The target is a GrdX family protein from Gemella, possibly just one domain of it.

Target sequence: MKLITNNPRFSKEKFKDIEVEYHDIDYLEVLKKVRDYVHENWEVVTHPLYGSVKPNETIYRSVVIKESTDLDVASINLISEAVGTFEKFRKNKEVPHWTDRVKDDFSVIDHDLLSNAIKRIL

The starting binder, a 64-residue minibinder: SKEELKKELKEAETRLKKKKKFFKKRIKEYAKESEEYAKALKEAVKILVKVYNEEIEEIEKKLQ

Folding the sequences together gives this model.
Amino acid sequence: MKLITNNPRFSKEKFKDIEVEYHDIDYLEVLKKVRDYVHENWEVVTHPLYGSVKPNETIYRSVVIKESTDLDVASINLISEAVGTFEKFRKNKEVPHWTDRVKDDFSVIDHDLLSNAIKRIL
Amino acid sequence: SKEELKKELKEAETRLKKKKKFFKKRIKEYAKESEEYAKALKEAVKILVKVYNEEIEEIEKKLQ
């Protein structure tokens, strides 16, 4: 399995049976990478918008994926809906200019949510 | 196993309690400086609490 993430708190972290793929990229670009993987016969293990933290507030997104033998239609639909939801939120409101301290707090929340989800998968 | 589920439940409850205490302090600190920051963090923490509560309820259901 892989964790696709833009959260630097994961960048040097190691999990049993999960490879961390860290990129210093936008939230939307994380979703697009997941979409590319899904089209290469990967499936989402965690919902692409897991945690429901608003895309117009947090800048961080982390998604667990796993290899599949076939194209997973449910994953295609989930990632397509996630991209659409993101674009809808950002169309209406830009992310505030957060200070580094506020950004760090959002990174802590993202890291906590996904670390707990990973523990339950493993 | 029932023992694994009980351990998982206790761990989830402990993590939730610690996170609520930590972020309650952070929200209070931000409220002094920026209502926007305090509000945004409060909303994000509500989501985290909701996710933990759903996890806890799921485990409790499996134990029953």

The site is a helical face of the target, from Arg101 to Arg120, bordered by loops carrying Tyr50 to Glu57, Pro96 and Trp98. Two binder helices lie against it. All structures and outcomes here come from computation, and none has been measured.

Each step mutates the best design so far and is compared with it. Mutations carry forward only when predicted affinity increases.

## Step 1

Q: What does I59L, late in helix 2, do?

A: Predicted affinity is essentially unchanged. Ile59 only grazes the target's Arg120 and leucine makes no lasting contact, so little seems to be at stake.

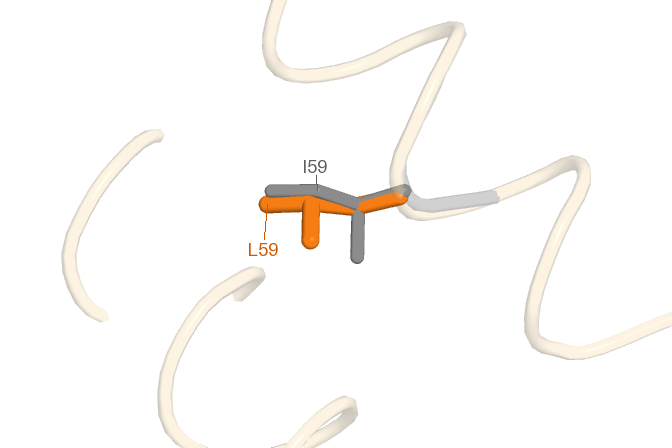
I59L, with the old binder laid onto the new pose, the old side chain gray and the new orange; target residues, blue in close-ups, are too distant to appear. The close-ups each come from a single predicted structure, whose polar contacts are dashed; some don't hold up in repeat predictions, and the text doesn't count them.

## Step 2

Q: How do R26E and E29Q in helix 1 fare with V45Q in helix 2?

A: Predicted affinity decreases sharply. Arg26 and Glu29 formed salt bridges with the target's Asp105 and Arg101, respectively, while Val45 brushed its Ile109. The variant has no reliable pose, so its contacts are unknown. Reversing one bridging charge and neutralizing the other is a plausible cause.

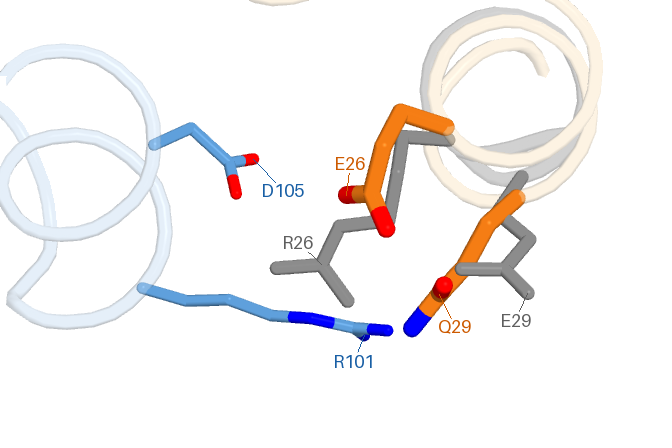
R26E and E29Q, laid onto the earlier pose, beside target Arg101 and Asp105.

## Step 3

Q: What about E29F in helix 1, with L41N and E43H in helix 2?

A: Predicted affinity decreases, and again the binder cannot be placed with confidence. Glu29 and Glu43 paired with the target's Arg101 and Lys54, and Leu41 lightly touched its Asp105 and Ile109. Losing the acids may matter, as may making Leu41 polar.

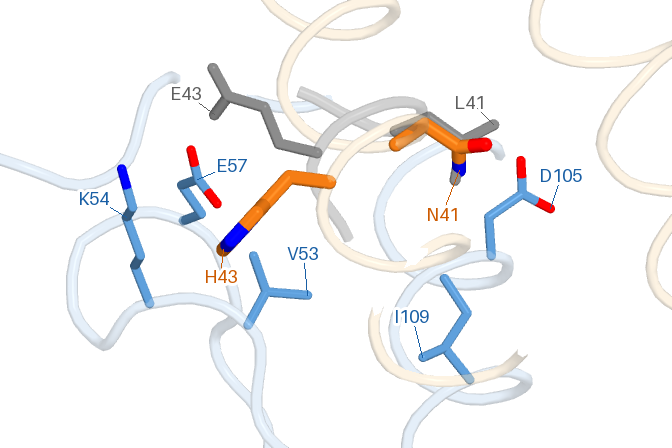
E43H and L41N near target Lys54, Glu57, Asp105 and Ile109.

## Step 4

Q: What follows from A12L and K32G in helix 1, plus E36Q in helix 2?

A: Predicted affinity increases, and all three are kept. Positions 12 and 32 have no steady target contact before or after, and Gln36 rests on the target's Pro96 as glutamate did. Elsewhere, binder Arg15 gains a salt bridge to target Asp112, while Ile47 and Leu48 lose some packing. The contacts do not reveal which mutation helps.

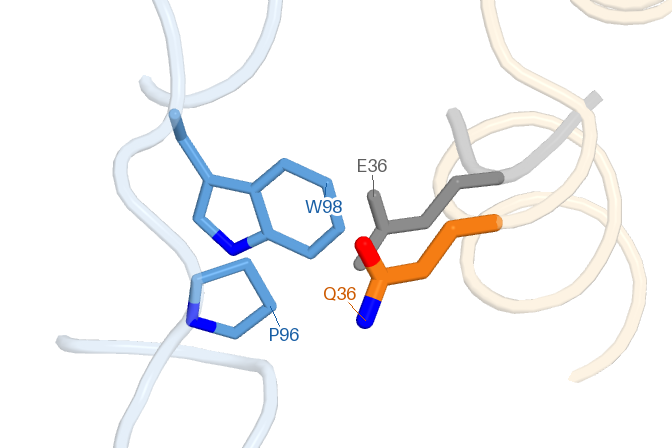
E36Q beside target Pro96 and Trp98.

## Step 5

Q: How does the binder take K19L and Y30A in helix 1, with Y52L in helix 2?

A: Its predicted affinity decreases. Leu19 cannot keep lysine's salt bridge to target Asp112, and Ala30 gives up tyrosine's packing and hydrogen bond with target Arg101. Leu52 packs on target Asn116 but lacks the hydroxyl that bonded to it and to Asp112. These polar target residues probably favor polar partners.

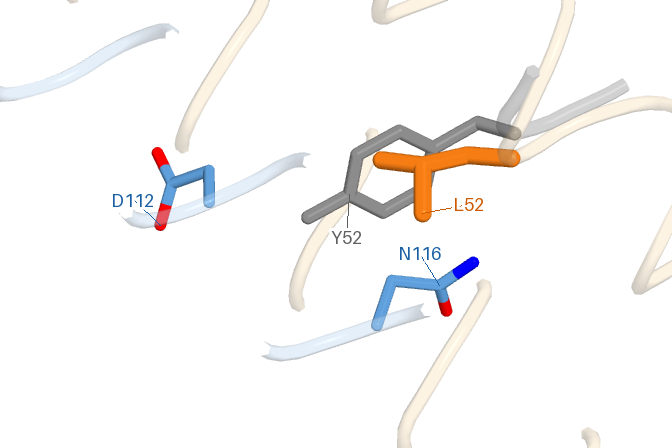
Y52L beside target Asp112 and Asn116.

## Step 6

Q: What is the effect of Y37A, early in helix 2?

A: Predicted affinity increases, so Ala37 stays. Tyrosine packed on the target's Trp98, Val102 and Phe106 and hydrogen-bonded to its Asp105, whereas alanine holds on to Trp98. In exchange, binder Tyr30 gains packing on Asp105 and a hydrogen bond to the target's Arg101 backbone, and binder Gln36 reaches Trp98. Removing the ring may let its neighbors settle closer.

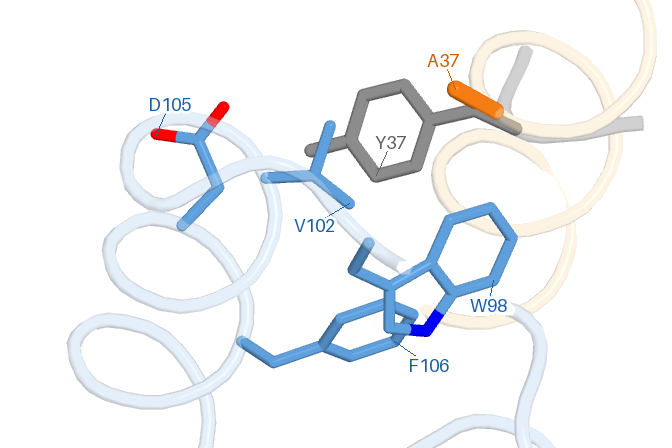
Y37A among target Trp98, Val102, Asp105 and Phe106.

## Step 7

Q: What happens with Q36E, L41A and E43D, all in helix 2?

A: Predicted affinity decreases. Position 36 keeps target Trp98 but loses Pro96, and Ala41 no longer reaches target Asp105. Asp43 retains the bridge to target Lys54 but now presses on the like-charged Glu57. Binder Phe23 and Tyr30 also lose packing, so the cost may be spread across both helices.

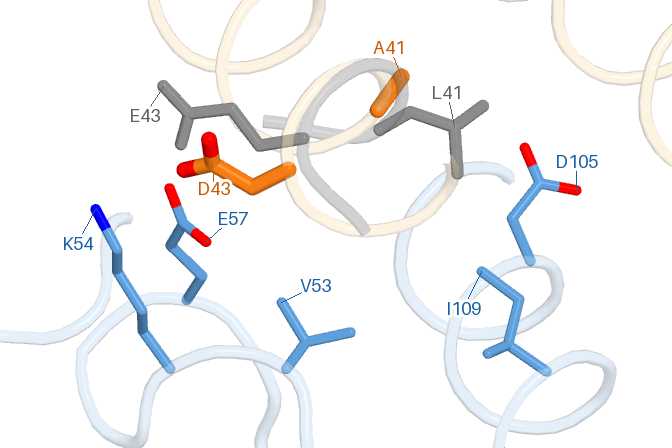
E43D and L41A near target Lys54, Glu57, Asp105 and Ile109.

## Step 8

Q: What does E35L, near the start of helix 2, do?

A: Predicted affinity holds level. Neither side chain steadily touches the target, so the added hydrophobic surface apparently finds no partner.

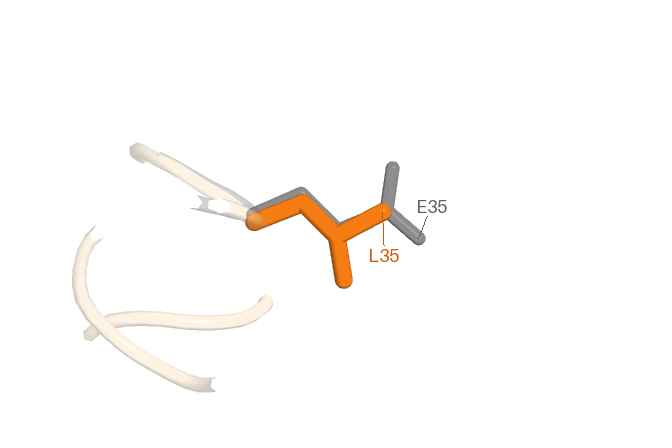
E35L, with no target residue close enough to draw.

## Step 9

Q: How does K6E in helix 1 fare with V51T and E55Y in helix 2?

A: Predicted affinity increases, and this becomes the best design so far. Position 6 stays clear of the target, and Thr51 packs on its Leu113 as valine did. Glu55 packed only on target Arg120, but Tyr55 spreads across Asn116, Lys119 and Arg120, and binder Tyr52 also gains packing on Asn116. A flat ring suits the long stems of lysine and arginine, making E55Y a likely contributor, though it is never tested alone.

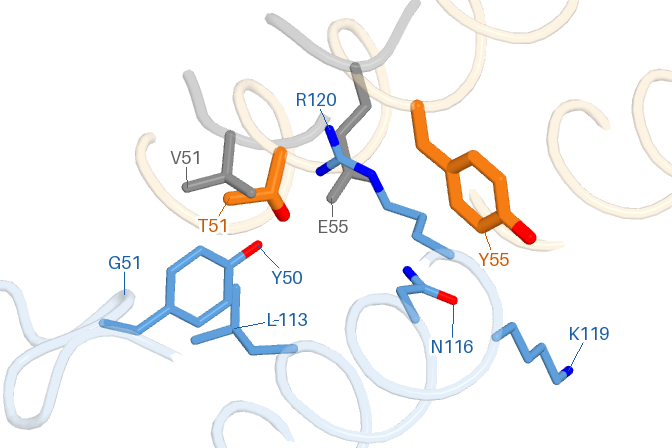
E55Y and V51T near target Leu113, Asn116, Lys119 and Arg120.

## Step 10

Q: What comes of F22Y in helix 1?

A: There is no appreciable change in predicted affinity. Either ring merely skims target Asp105, and the new hydroxyl makes no bond to it. Binder Arg26 loses its packing on target Arg101 without evident cost.

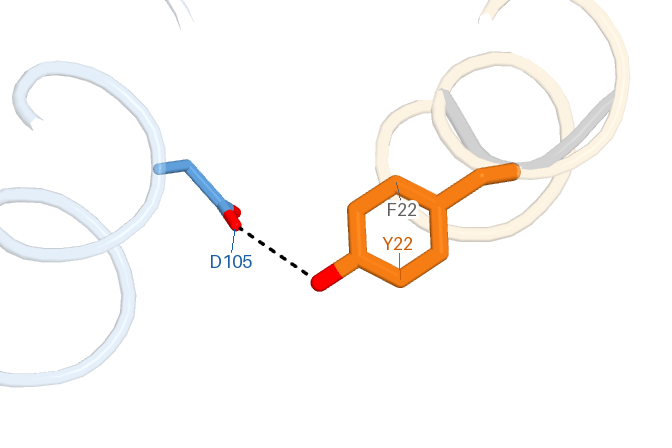
F22Y near target Asp105.

## Step 11

Q: What about E8D and K19Y in helix 1, with A44L in helix 2?

A: Predicted affinity stays about the same. Previously unengaged, position 8 now forms salt bridges with target Lys119 and Arg120. Tyr19 hydrogen-bonds to target Asp112, which lysine was only brushing. Leu44 trades target Val53 for Tyr50, Thr58 and Ile109 while keeping Phe106. Losses may offset these gains, since binder Arg15 lets go of target Asn116 and binder Phe23 of target Val108.

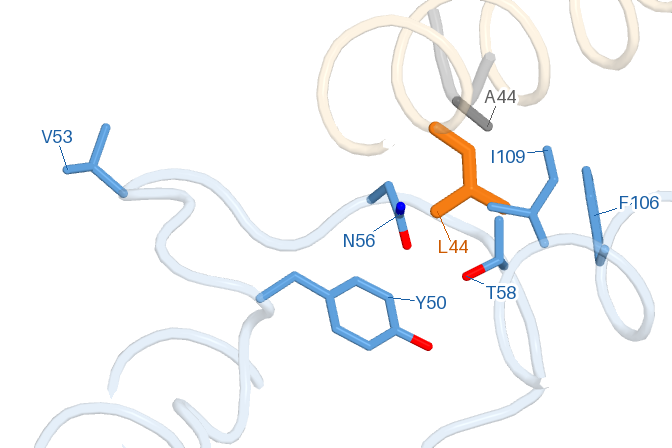
A44L near target Tyr50, Val53, Thr58, Phe106 and Ile109.

## Step 12

Q: How do R15I in helix 1 and E43P and Y55K in helix 2 turn out?

A: Predicted affinity decreases. Ile15 forfeits arginine's bonds to target Asp112 and Asn116. Pro43 touches target Val53 instead of bridging to Lys54, and may distort the helix. Lys55 loses all of tyrosine's packing, perhaps repelled by the target's Lys119 and Arg120. Any of these could contribute.

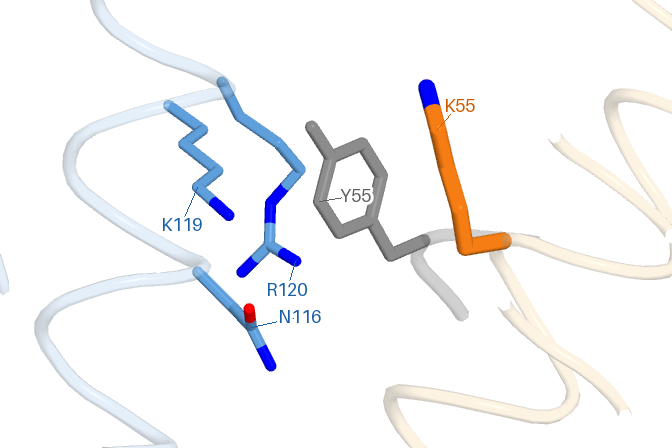
Y55K near target Asn116, Lys119 and Arg120.

## Step 13

Q: What does A44L, midway along helix 2, do alone?

A: It leaves predicted affinity much as it was. Alanine sat on target Val53 and Phe106, while leucine reaches Tyr50, Pro55, Thr58, Phe106 and Ile109. Binder Phe23, Ala40 and Leu41 each shed a contact, however. This hydrophobic spot seems to accept a larger side chain without rewarding it.

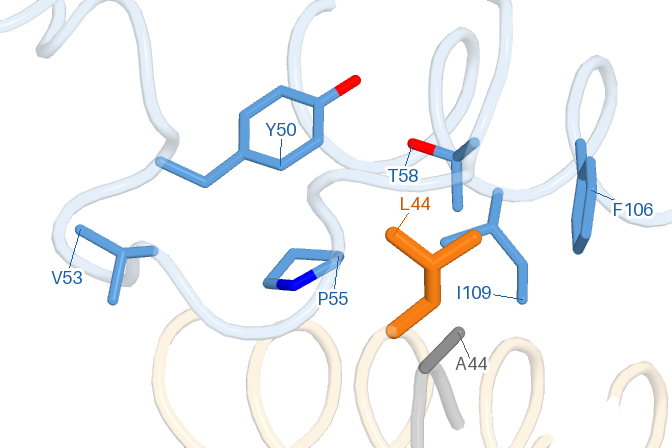
A44L among target Tyr50, Val53, Pro55, Thr58, Phe106 and Ile109.

## Step 14

Q: What results from F23M and R26P in helix 1, with A40S in helix 2?

A: Predicted affinity decreases. Met23 loses phenylalanine's packing on target Asp105, Val108 and Ile109. Pro26 drops the bridge to Asp105 and, lacking a backbone NH, may bend helix 1; binder Arg15 and Glu29 lose their bridges too. Ser40 keeps target Trp98 and adds a hydrogen bond to Glu57, so helix 1 is the likelier source of the decrease.

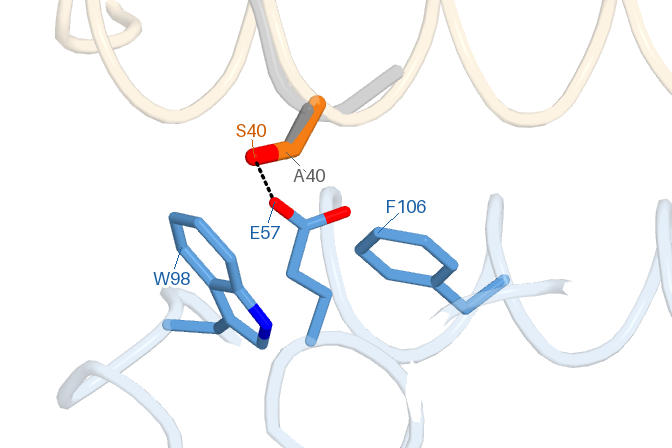
A40S near target Glu57, Trp98 and Phe106.

## Step 15

Q: What does E8D, in helix 1, do alone?

A: Predicted affinity hardly moves. Neither acid holds a target contact, suggesting that the Asp8 bridges in step 11 depend on the accompanying mutations.

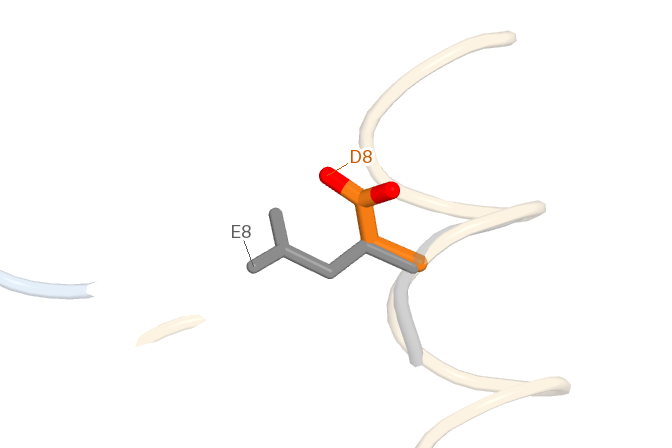
E8D, with no target residue within drawing range.

## Step 16

Q: How do L12H and K19Y in helix 1 fare with L48F in helix 2?

A: There is a large decrease in predicted affinity. Position 12 still only grazes the target, and Tyr19 again bonds to its Asp112. Phe48 adds target Ile109 to leucine's Asp112 and Leu113, but binder Tyr52 and Tyr55 lose packing on target Asn116. Since K19Y was tolerated in step 11, crowding by Phe48 or the loss of Leu12 is more suspect.

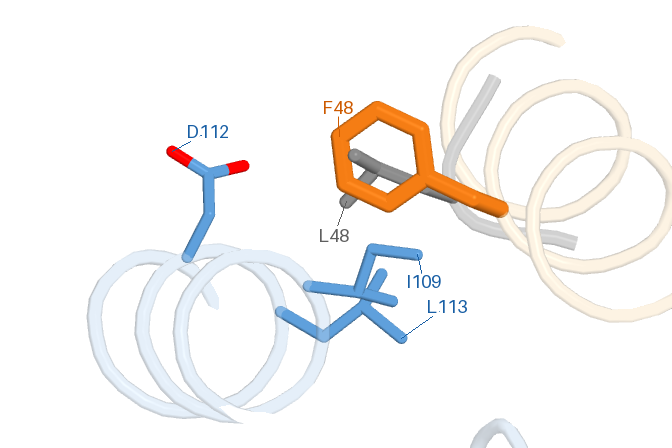
L48F beside target Ile109, Asp112 and Leu113.

## Step 17

Q: What about F23N and R26K in helix 1, with E43S in helix 2?

A: Predicted affinity decreases. Small, polar Asn23 leaves target Asp105, Val108 and Ile109, and Ser43 loses the bridge to target Lys54. Lys26 no longer packs on target Arg101 but preserves the bridge to Asp105, which points tentatively to the other two mutations.

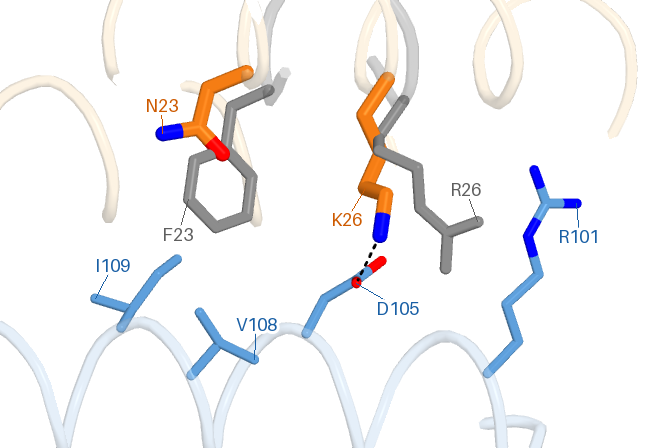
R26K and F23N near target Arg101, Asp105, Val108 and Ile109.

## Step 18

Q: What happens with I47Y, Y52S and E58M, all in helix 2?

A: Predicted affinity decreases. Tyr47 touches only Gly51 of the target loop, where isoleucine also covered Ser52 and Val53. Ser52 in the binder seems too short to bond to target Asp112 and just brushes Asn116. Met58 packs on target Arg120 but cannot form glutamate's salt bridge. The cost of each is unresolved.

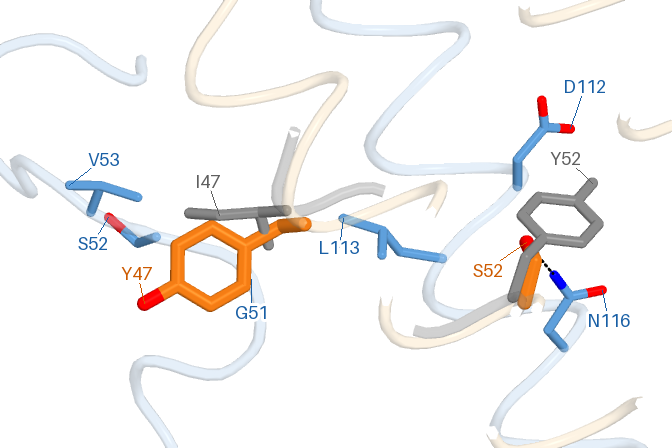
I47Y and Y52S near target Gly51, Ser52, Val53, Asp112 and Asn116.

## What the target wants

The best design overall comes from step 9 and carries K6E, A12L, K32G, E36Q, Y37A, V51T and E55Y. Its modelled interface is confident, and its predicted affinity is far above the start's.

Final sequence: SKEELEKELKELETRLKKKKKFFKKRIKEYAGESEQAAKALKEAVKILVKTYNEYIEEIEKKLQ

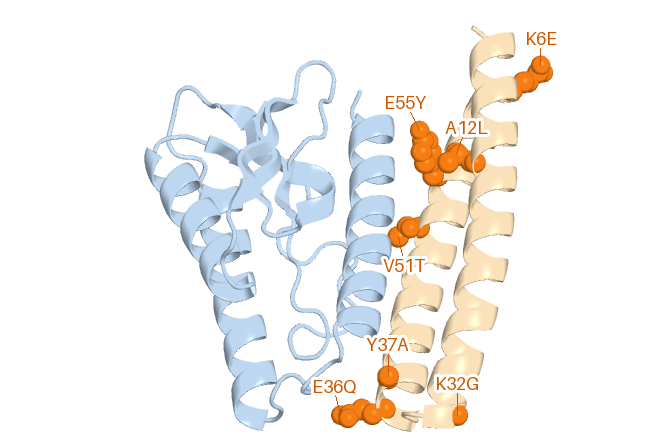
The final complex, with the target pale blue, the binder pale orange and the mutated side chains as orange spheres.

The predictions favor a hydrophobic center: binder Phe23 on target Val108 and Ile109, Ile47 on the Gly51 to Val53 loop, and Leu48 on Leu113. Beside the target's Trp98, they prefer alanine to tyrosine at binder position 37, the only gain traced to a single mutation. Position 44 accepts alanine or leucine.

Around this center they favor tyrosines: binder Tyr30 on target Arg101 and Asp105, Tyr52 on Asp112 and Asn116, and Tyr55 across Asn116, Lys119 and Arg120. They also favor matched charges, with positive binder residues at 15 and 26 facing target Asp112 and Asp105, and acids at 29, 43 and 58 facing target Arg101, Lys54 and Arg120.

Mostly on the evidence of grouped mutations, the predictions argue against breaking those pairs, replacing the interface rings, putting proline within the helices, or placing bulky aromatics at 47 and 48. Extra contacts alone do not reliably increase predicted affinity.